Substitutions in a minibinder for the flagellar repressor FlbT

The binder covers a largely helical surface of FlbT, a flagellar biosynthesis repressor from Amphiplicatus. Nonpolar side chains, among them the target's Pro55, Leu87, Ala90, Phe91, Ile95, Leu129 and Leu130, lie alongside its charged Asp53, Arg58, Glu126 and Glu127.

Target sequence: MTGGLVLRLRPHEKFLVNGVVIENGARRTRLRVKTQDAHILRIREALHPEEADTPSKRLYYIAQLAVSGDAEGADTIESLVSGLESLRVAFGEQICAAELEQAVELAKAGEFYRVMRALSRIMPIEEALLNGVPAGSEDNENEQQQ

Starting binder sequence: MSLEDFIKAFKEVLKKYGLEEDKNNPREKLMAFLLFLIFKGVAGDPSYEKVVEWLKKKIGEEKAEKFIKELEEVLKSQ

In silico complex, binder last:
């Protein structure tokens, strides 16, 4: 796991490093972050608190605060584990069970950016459920078999 | 009160307004979860608006207001 985080930055993309906002130049840039405990958040990945209007988005925002350095790690672990278990109860055994179990383990390990990544995969499924779309129809290739 | 207990209360009050959709409805559970977060002070106005809009479509504006108030009382009575 020591290959470092690779940041693929768009032209003029902003990101946060240990509380400092940095803006990329006019060209796409690839950076490798070698420090393991740096607080790095791409602004494109940042959820505004007013946008956190679903359970998974609330948990994303909680993890985001720890990633940005705005929240204590120990408090974040407790909040995320509790909230992720509550999300498992709401989703039930058939929806995102493996993803949520993995997210709980990542939260316990303090891997908050990886919790954000897991929740970003859960968010579109949650959104479909909230809008009344069946959870099992997330891709369209299932109709291939007749 | 646990989320599971809150979801049960949520469903009982919803049934009182003439609605019993799906006993294992993730959407309904997610809305109940969101309301629980609002009452715990974790979620704010954007989350509240999402729950209210969903409720208004199901049971109408007047009943939606009563519904939320009734559930708040259930949570406080614990």
């Amino acid at each position: 796991m020591t290959g470092g985080l690779v940041l693929r930055l768009r032209p003029h993309e902003k990101f946060l490093v240990n509380g400092v906002v940095i803006e990329n130049g006019a060209r796409r840039t690839r950076l490798r972050v070698k420090t393991q405990d740096a607080h790095i958040l791409r602004i494109r990945e940042a959820l505004h608190p007013e946008e956190a209007d679903t359970p998974s988005k609330r948990l994303y925002y909680i993890a985001q605060l720890a990633v940005s350095g705005d929240a204590e790690g120990a408090d974040t672990i407790e909040s995320l584990v509790s909230g992720l278990e509550s999300l498992r109860v709401a989703f039930g055994e058939q929806i995102c069970a493996a993803e949520l179990e993995q997210a709980v383990e990542l939260a316990k390990a303090g891997e908050f950016y990886r919790v954000m990544r897991a929740l970003s995969r859960i968010m579109p499924i949650e959104e479909a459920l909230l809008n009344g779309v069946p959870a099992g129809s997330e891709d369209n290739e299932n109709e291939q078999q007749q | 009160m646990s989320l599971e207990d809150f979801i049960k209360a949520f469903k009982e009050v919803l049934k009182k307004y003439g609605l019993e959709e799906d006993k294992n409805n993730p959407r309904e559970k997610l809305m109940a979860f969101l309301l629980f977060l609002i009452f715990k002070g974790v979620a704010g106005d954007p989350s509240y608006e999402k729950v209210v809009e969903w409720l208004k479509k199901k049971i109408g504006e007047e009943k939606a207001e009563k519904f939320i108030k009734e559930l708040e009382e259930v949570l406080k009575s614990q």

The 78-residue binder makes most of its contacts through its second helix. All structures and outcomes here are computed, not measured. Each variant is built on and compared with the baseline, the best design so far. Substitutions are always in the binder.

1. Leucine in place of Met31, with arginine in place of Ser47, is predicted to be very harmful. In the baseline, Met31 of the second helix rests on the target's Leu130, and Ser47 of the third grazes its Asp53. The variant has no reliable pose, and neither substitution can be singled out.

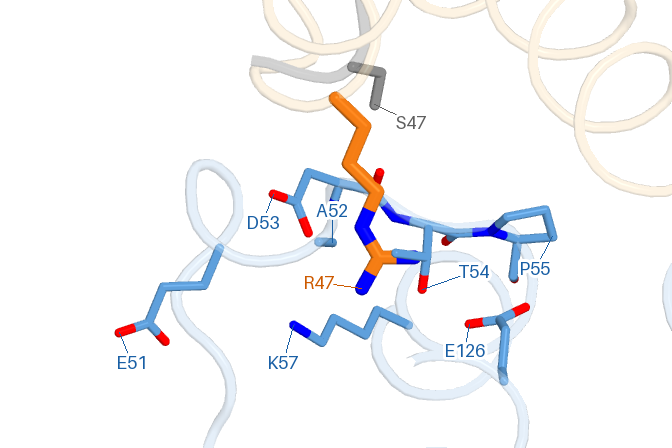
Arginine (orange) in place of Ser47 (gray), overlaid on the baseline pose near target Asp53, Thr54 and Lys57 (blue). These views use one predicted model apiece and draw its polar contacts as dashes; only those that persist from model to model count as bonds in the text.

2. With aspartate in place of Pro26 and asparagine in place of Pro46, computed binding goes down. Pro26, in the second helix, lies against target Ile95 and Leu129, while Pro46, in the third, only brushes Glu50 and Asp53 of FlbT. No dependable pose emerges; a carboxylate may suit the nonpolar pair poorly.

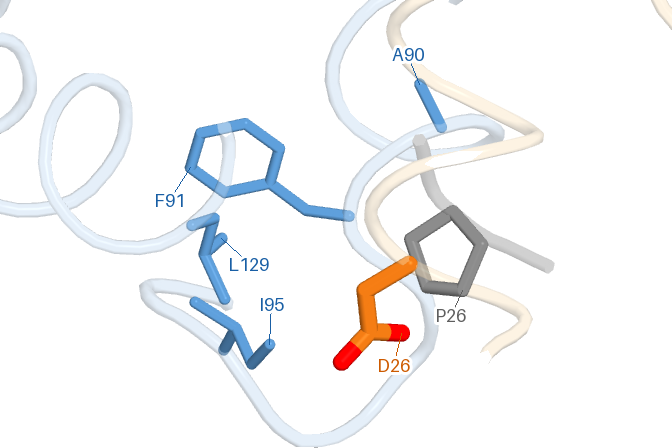
Aspartate in place of Pro26, with target Ile95 and Leu129.

3. Asparagine in place of Leu34 gives a poorer predicted binder. The leucine extends from the second helix to the target's Thr54. The variant's placement is uncertain, but a shorter, polar amide plausibly gives up useful hydrophobic contact.

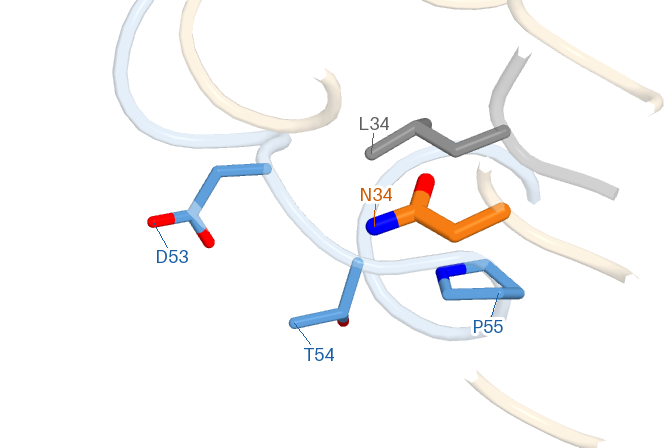
Asparagine in place of Leu34, with target Thr54 and Pro55.

4. Tryptophan in place of Arg27 is predicted to be strongly deleterious. This second-helix arginine lies along target residues Leu129 to Gly132 and hydrogen-bonds to the Leu130 backbone. No trustworthy pose remains. A rigid indole may be unable to imitate a flexible polar side chain here.

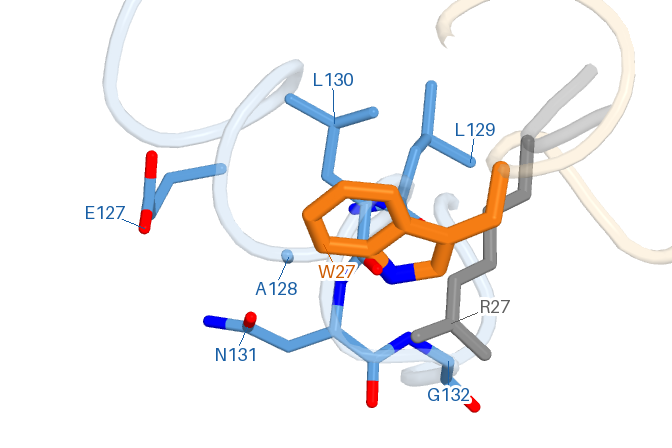
Tryptophan in place of Arg27, overlaid on the baseline pose near target Leu129 to Gly132.

5. With lysine in place of Met31, the modelled interface deteriorates sharply and the pose becomes uncertain. Methionine offers the target's Leu130 an uncharged, pliable partner, and a charge there is probably costly. Since the leucine variant also fared badly, shape may matter too.

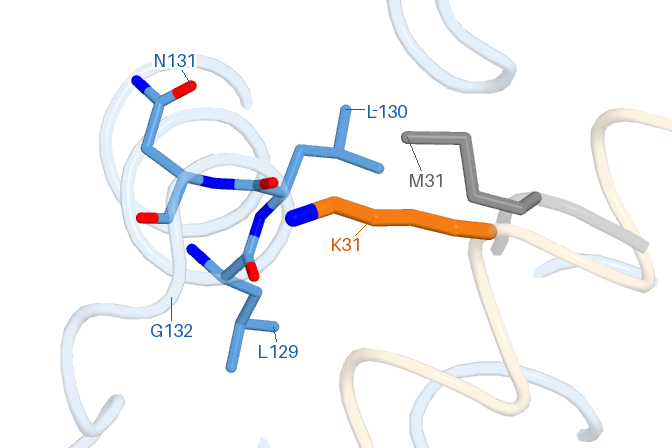
Lysine in place of Met31, overlaid on the baseline pose near target Leu130.

6. Leucine in place of Ala43 is predicted to be very helpful. The alanine, in the loop after the second helix, has no stable contact, whereas leucine reaches the target's Asp53. The binder's Phe33 also gains contact with target Ala90. The longer side chain seems to extend the covered surface, and the variant becomes the baseline.

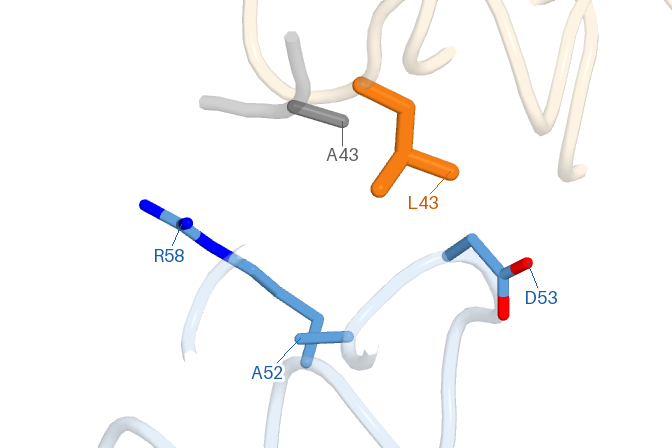
Leucine in place of Ala43, with target Ala52, Asp53 and Arg58.

7. Computed binding goes up with arginine in place of Lys50. From the third helix, lysine forms a salt bridge to target Asp53. Arginine instead pairs with Glu127, leans on Leu130 and hydrogen-bonds to Asn131 of FlbT. Its broad guanidinium group probably allows these simultaneous interactions. It is carried forward.

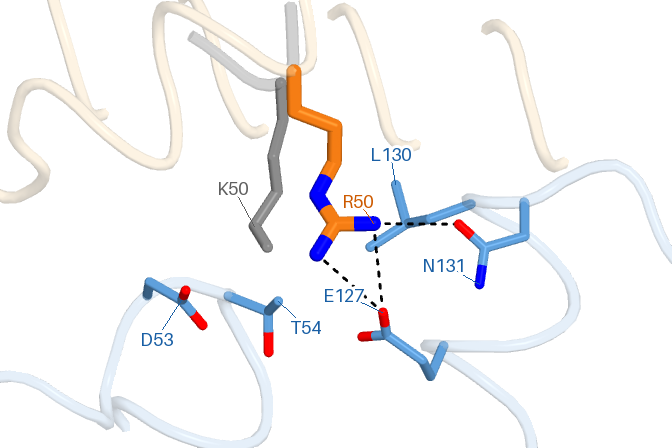
Arginine in place of Lys50, with target Asp53, Glu127, Leu130 and Asn131.

8. Tryptophan in place of Pro26 makes a much poorer predicted binder. The indole keeps the target's Ile95 but loses Leu129. Nearby, the binder's Arg27 stops packing against target Leu130 and Asn131, and its Leu30 leaves target Ala90. The large ring appears to unseat this end of the helix.

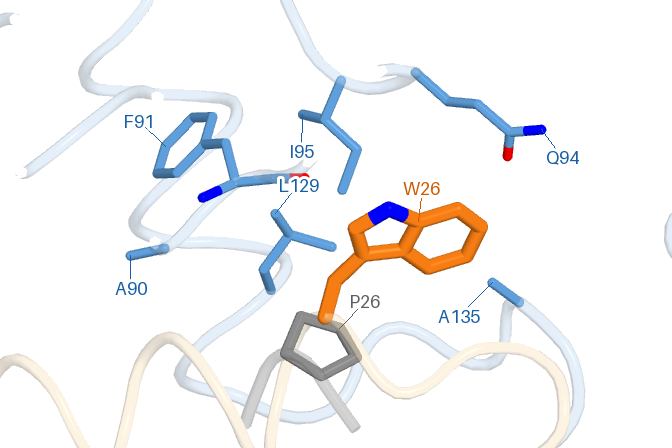
Tryptophan in place of Pro26, with target Phe91, Ile95 and Leu129.

9. Tyrosine in place of Leu37, together with tryptophan in place of Leu43, is predicted to be highly deleterious. Second-helix position 37 trades packing on target Pro55 for a hydrogen bond to Ser86, and position 43 shifts from target Asp53 to Pro55 and Arg58. The binder's Arg50 turns toward Asp53 and loses its bond to Asn131. Either ring could be displacing its neighbors.

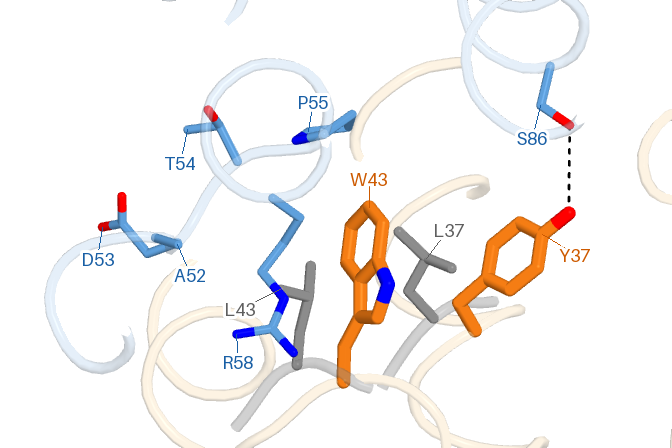
Tyrosine in place of Leu37 and tryptophan in place of Leu43, with target Asp53, Pro55, Arg58 and Ser86.

10. With glutamate in place of Leu3 and isoleucine in place of Leu37, computed binding goes down steeply. Leu3, in the first helix, touches target Ser86, and Leu37 touches target Pro55. No convincing pose is found, so the cost could lie in the new charge, the altered branching or both.

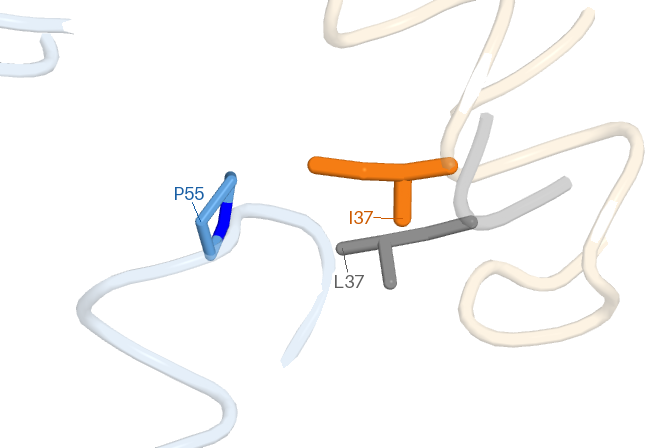
Isoleucine in place of Leu37, overlaid on the baseline pose near target Pro55.

11. The modelled interface improves with arginine in place of Lys29 and glutamate in place of Asp45. Lysine, in the second helix, merely rests on target Ala90; arginine adds hydrogen bonds to the backbone of Val89, Ala90 and Phe91. Carbonyls exposed at a helix end suit such a donor. Position 45, in the third helix, has no lasting contact either way, so arginine is the likelier contributor, though it is not tested alone. Both enter the baseline.

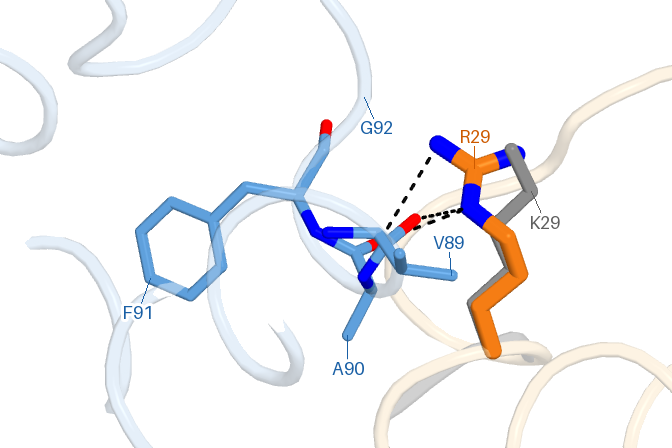
Arginine in place of Lys29, with target Val89 to Gly92.

12. Tyrosine in place of Pro26, with glutamate in place of Val42, is predicted to be harmful. Tyrosine retains target Ile95 and Leu129, and the loop glutamate adds a salt bridge and a backbone hydrogen bond to target Arg58. However, the binder's Arg27 and Leu30 lose packing on target Leu130 and Glu126, respectively. Bulk at position 26 may again be the difficulty.

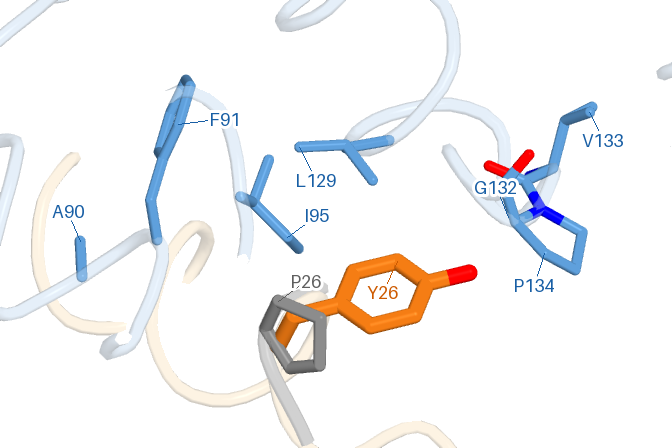
Tyrosine in place of Pro26, with target Ile95 and Leu129.

13. Leucine in place of Phe33 and isoleucine in place of Val42 are together predicted to be neutral. From the second helix, leucine meets the same target residues as the ring: Pro55, Ser86, Leu87 and Ala90. Isoleucine stays against target Arg58. Aromaticity thus seems dispensable at position 33. The baseline is unchanged.

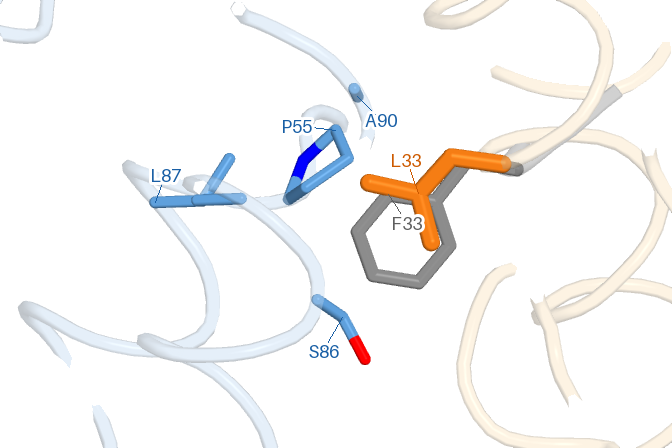
Leucine in place of Phe33, with target Pro55, Ser86, Leu87 and Ala90.

14. Lysine in place of Arg29, with methionine in place of Phe33, yields a poorer predicted binder. Methionine preserves the ring's partners, but lysine forfeits the backbone bonds to target Val89, Ala90 and Phe91. The binder's Arg27 and Arg50 also lose target Asn131. This supports a role for Arg29 without isolating it.

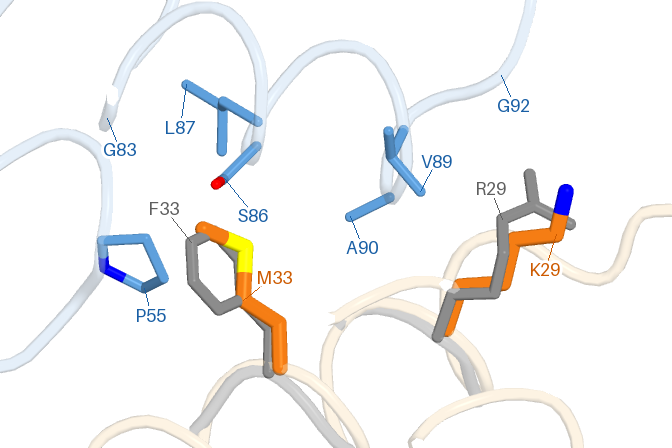
Lysine in place of Arg29 and methionine in place of Phe33, with target Pro55, Ser86, Val89 and Ala90.

15. Valine in place of Pro26, with glutamine in place of Arg27, is predicted to be harmless but no better. Valine keeps target Ile95 and Leu129 and adds Phe91. Glutamine preserves the bond to the target's Leu130 backbone while releasing Asn131 and Gly132. Compact nonpolar and flexible polar side chains apparently suffice, though gains and losses may cancel. The baseline stands.

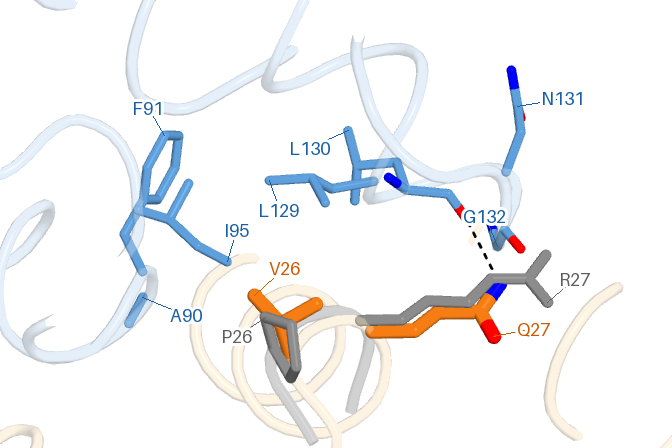
Valine in place of Pro26 and glutamine in place of Arg27, with target Phe91, Ile95, Leu130 and Asn131.

16. With tyrosine in place of Arg29, computed binding goes down greatly. The ring lies against target Val89 and Ala90, but the backbone hydrogen bonds vanish. Packing appears to be a poor replacement for them.

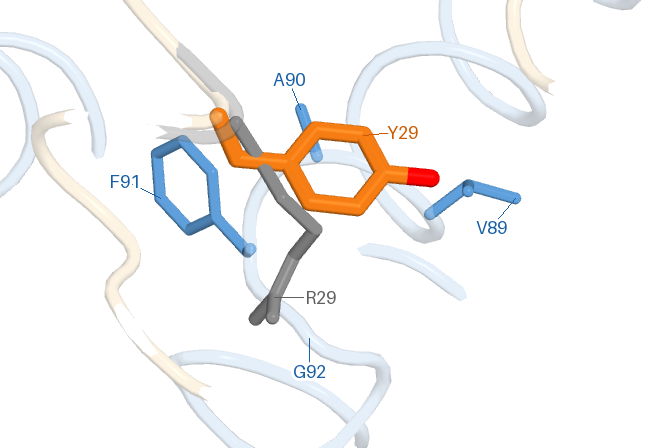
Tyrosine in place of Arg29, with target Val89 to Gly92.

17. Tyrosine in place of Phe33, with leucine in place of Ser47, is predicted to be very harmful. Tyrosine keeps the same partners but brings a hydroxyl into mostly nonpolar surroundings. Leucine touches target Asp53 yet cannot make the serine's hydrogen bond to its backbone, present in this baseline. Either could be responsible.

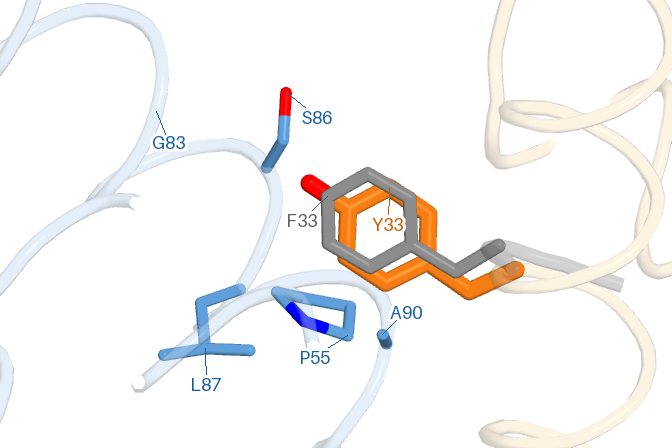
Tyrosine in place of Phe33, with target Pro55, Ser86, Leu87 and Ala90.

18. The modelled interface deteriorates severely with proline in place of Arg50. The contacts with target Glu127, Leu130 and Asn131 disappear, and the binder's Arg27 and Val42 also lose packing. Proline may distort the third helix besides removing the charge.

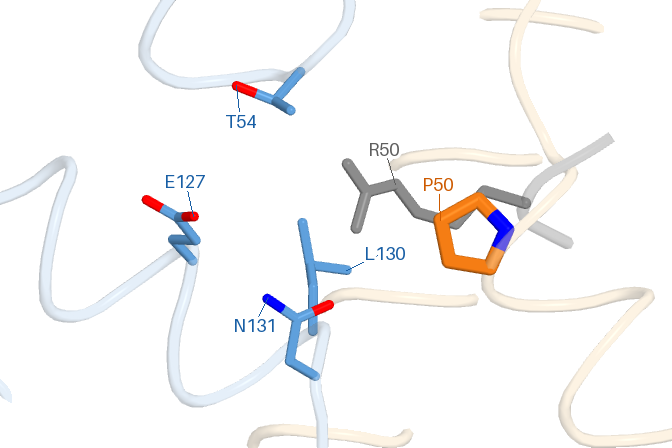
Proline in place of Arg50, with target Glu127, Leu130 and Asn131.

The best design is variant 11, which carries Arg29, Leu43, Glu45 and Arg50. It is a far better predicted binder than the starting design, and its interface is modelled with confidence.

Final binder sequence: MSLEDFIKAFKEVLKKYGLEEDKNNPRERLMAFLLFLIFKGVLGEPSYERVVEWLKKKIGEEKAEKFIKELEEVLKSQ

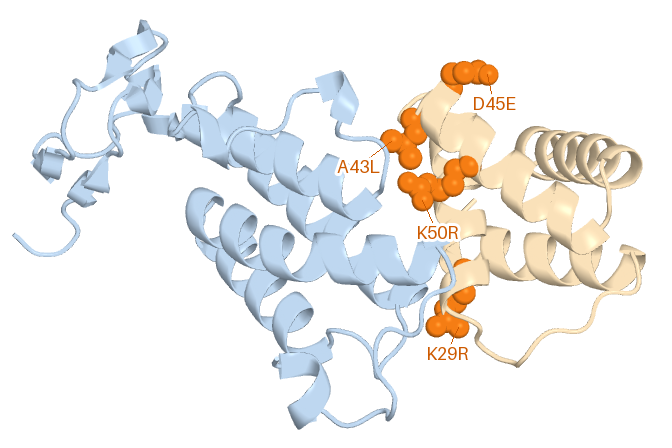
The final complex, with the target in pale blue, the binder in pale orange and side chains that differ from the start as orange spheres.

The predictions favor a nonpolar second-helix face bordered by hydrogen-bond donors. The binder's Leu30, Met31, Phe33, Leu34 and Leu37 cover the target around Pro55, Ala90 and Leu130, and loop residue Leu43 extends the contact to Asp53. Arginine is preferred at binder position 29, for the target's Val89 to Phe91 backbone, and at 50, for Glu127 and Asn131. Position 26 appears to need a compact nonpolar residue, 27 a flexible donor for the target's Leu130 backbone, and 33 phenylalanine or leucine.

The predictions weigh against tryptophan at 26 or 27, tyrosine at 29, lysine at 31, asparagine at 34 and proline at 50. Evidence from paired substitutions also discourages, less firmly, replacing Leu3, Leu37 or Ser47, or putting tryptophan at 43.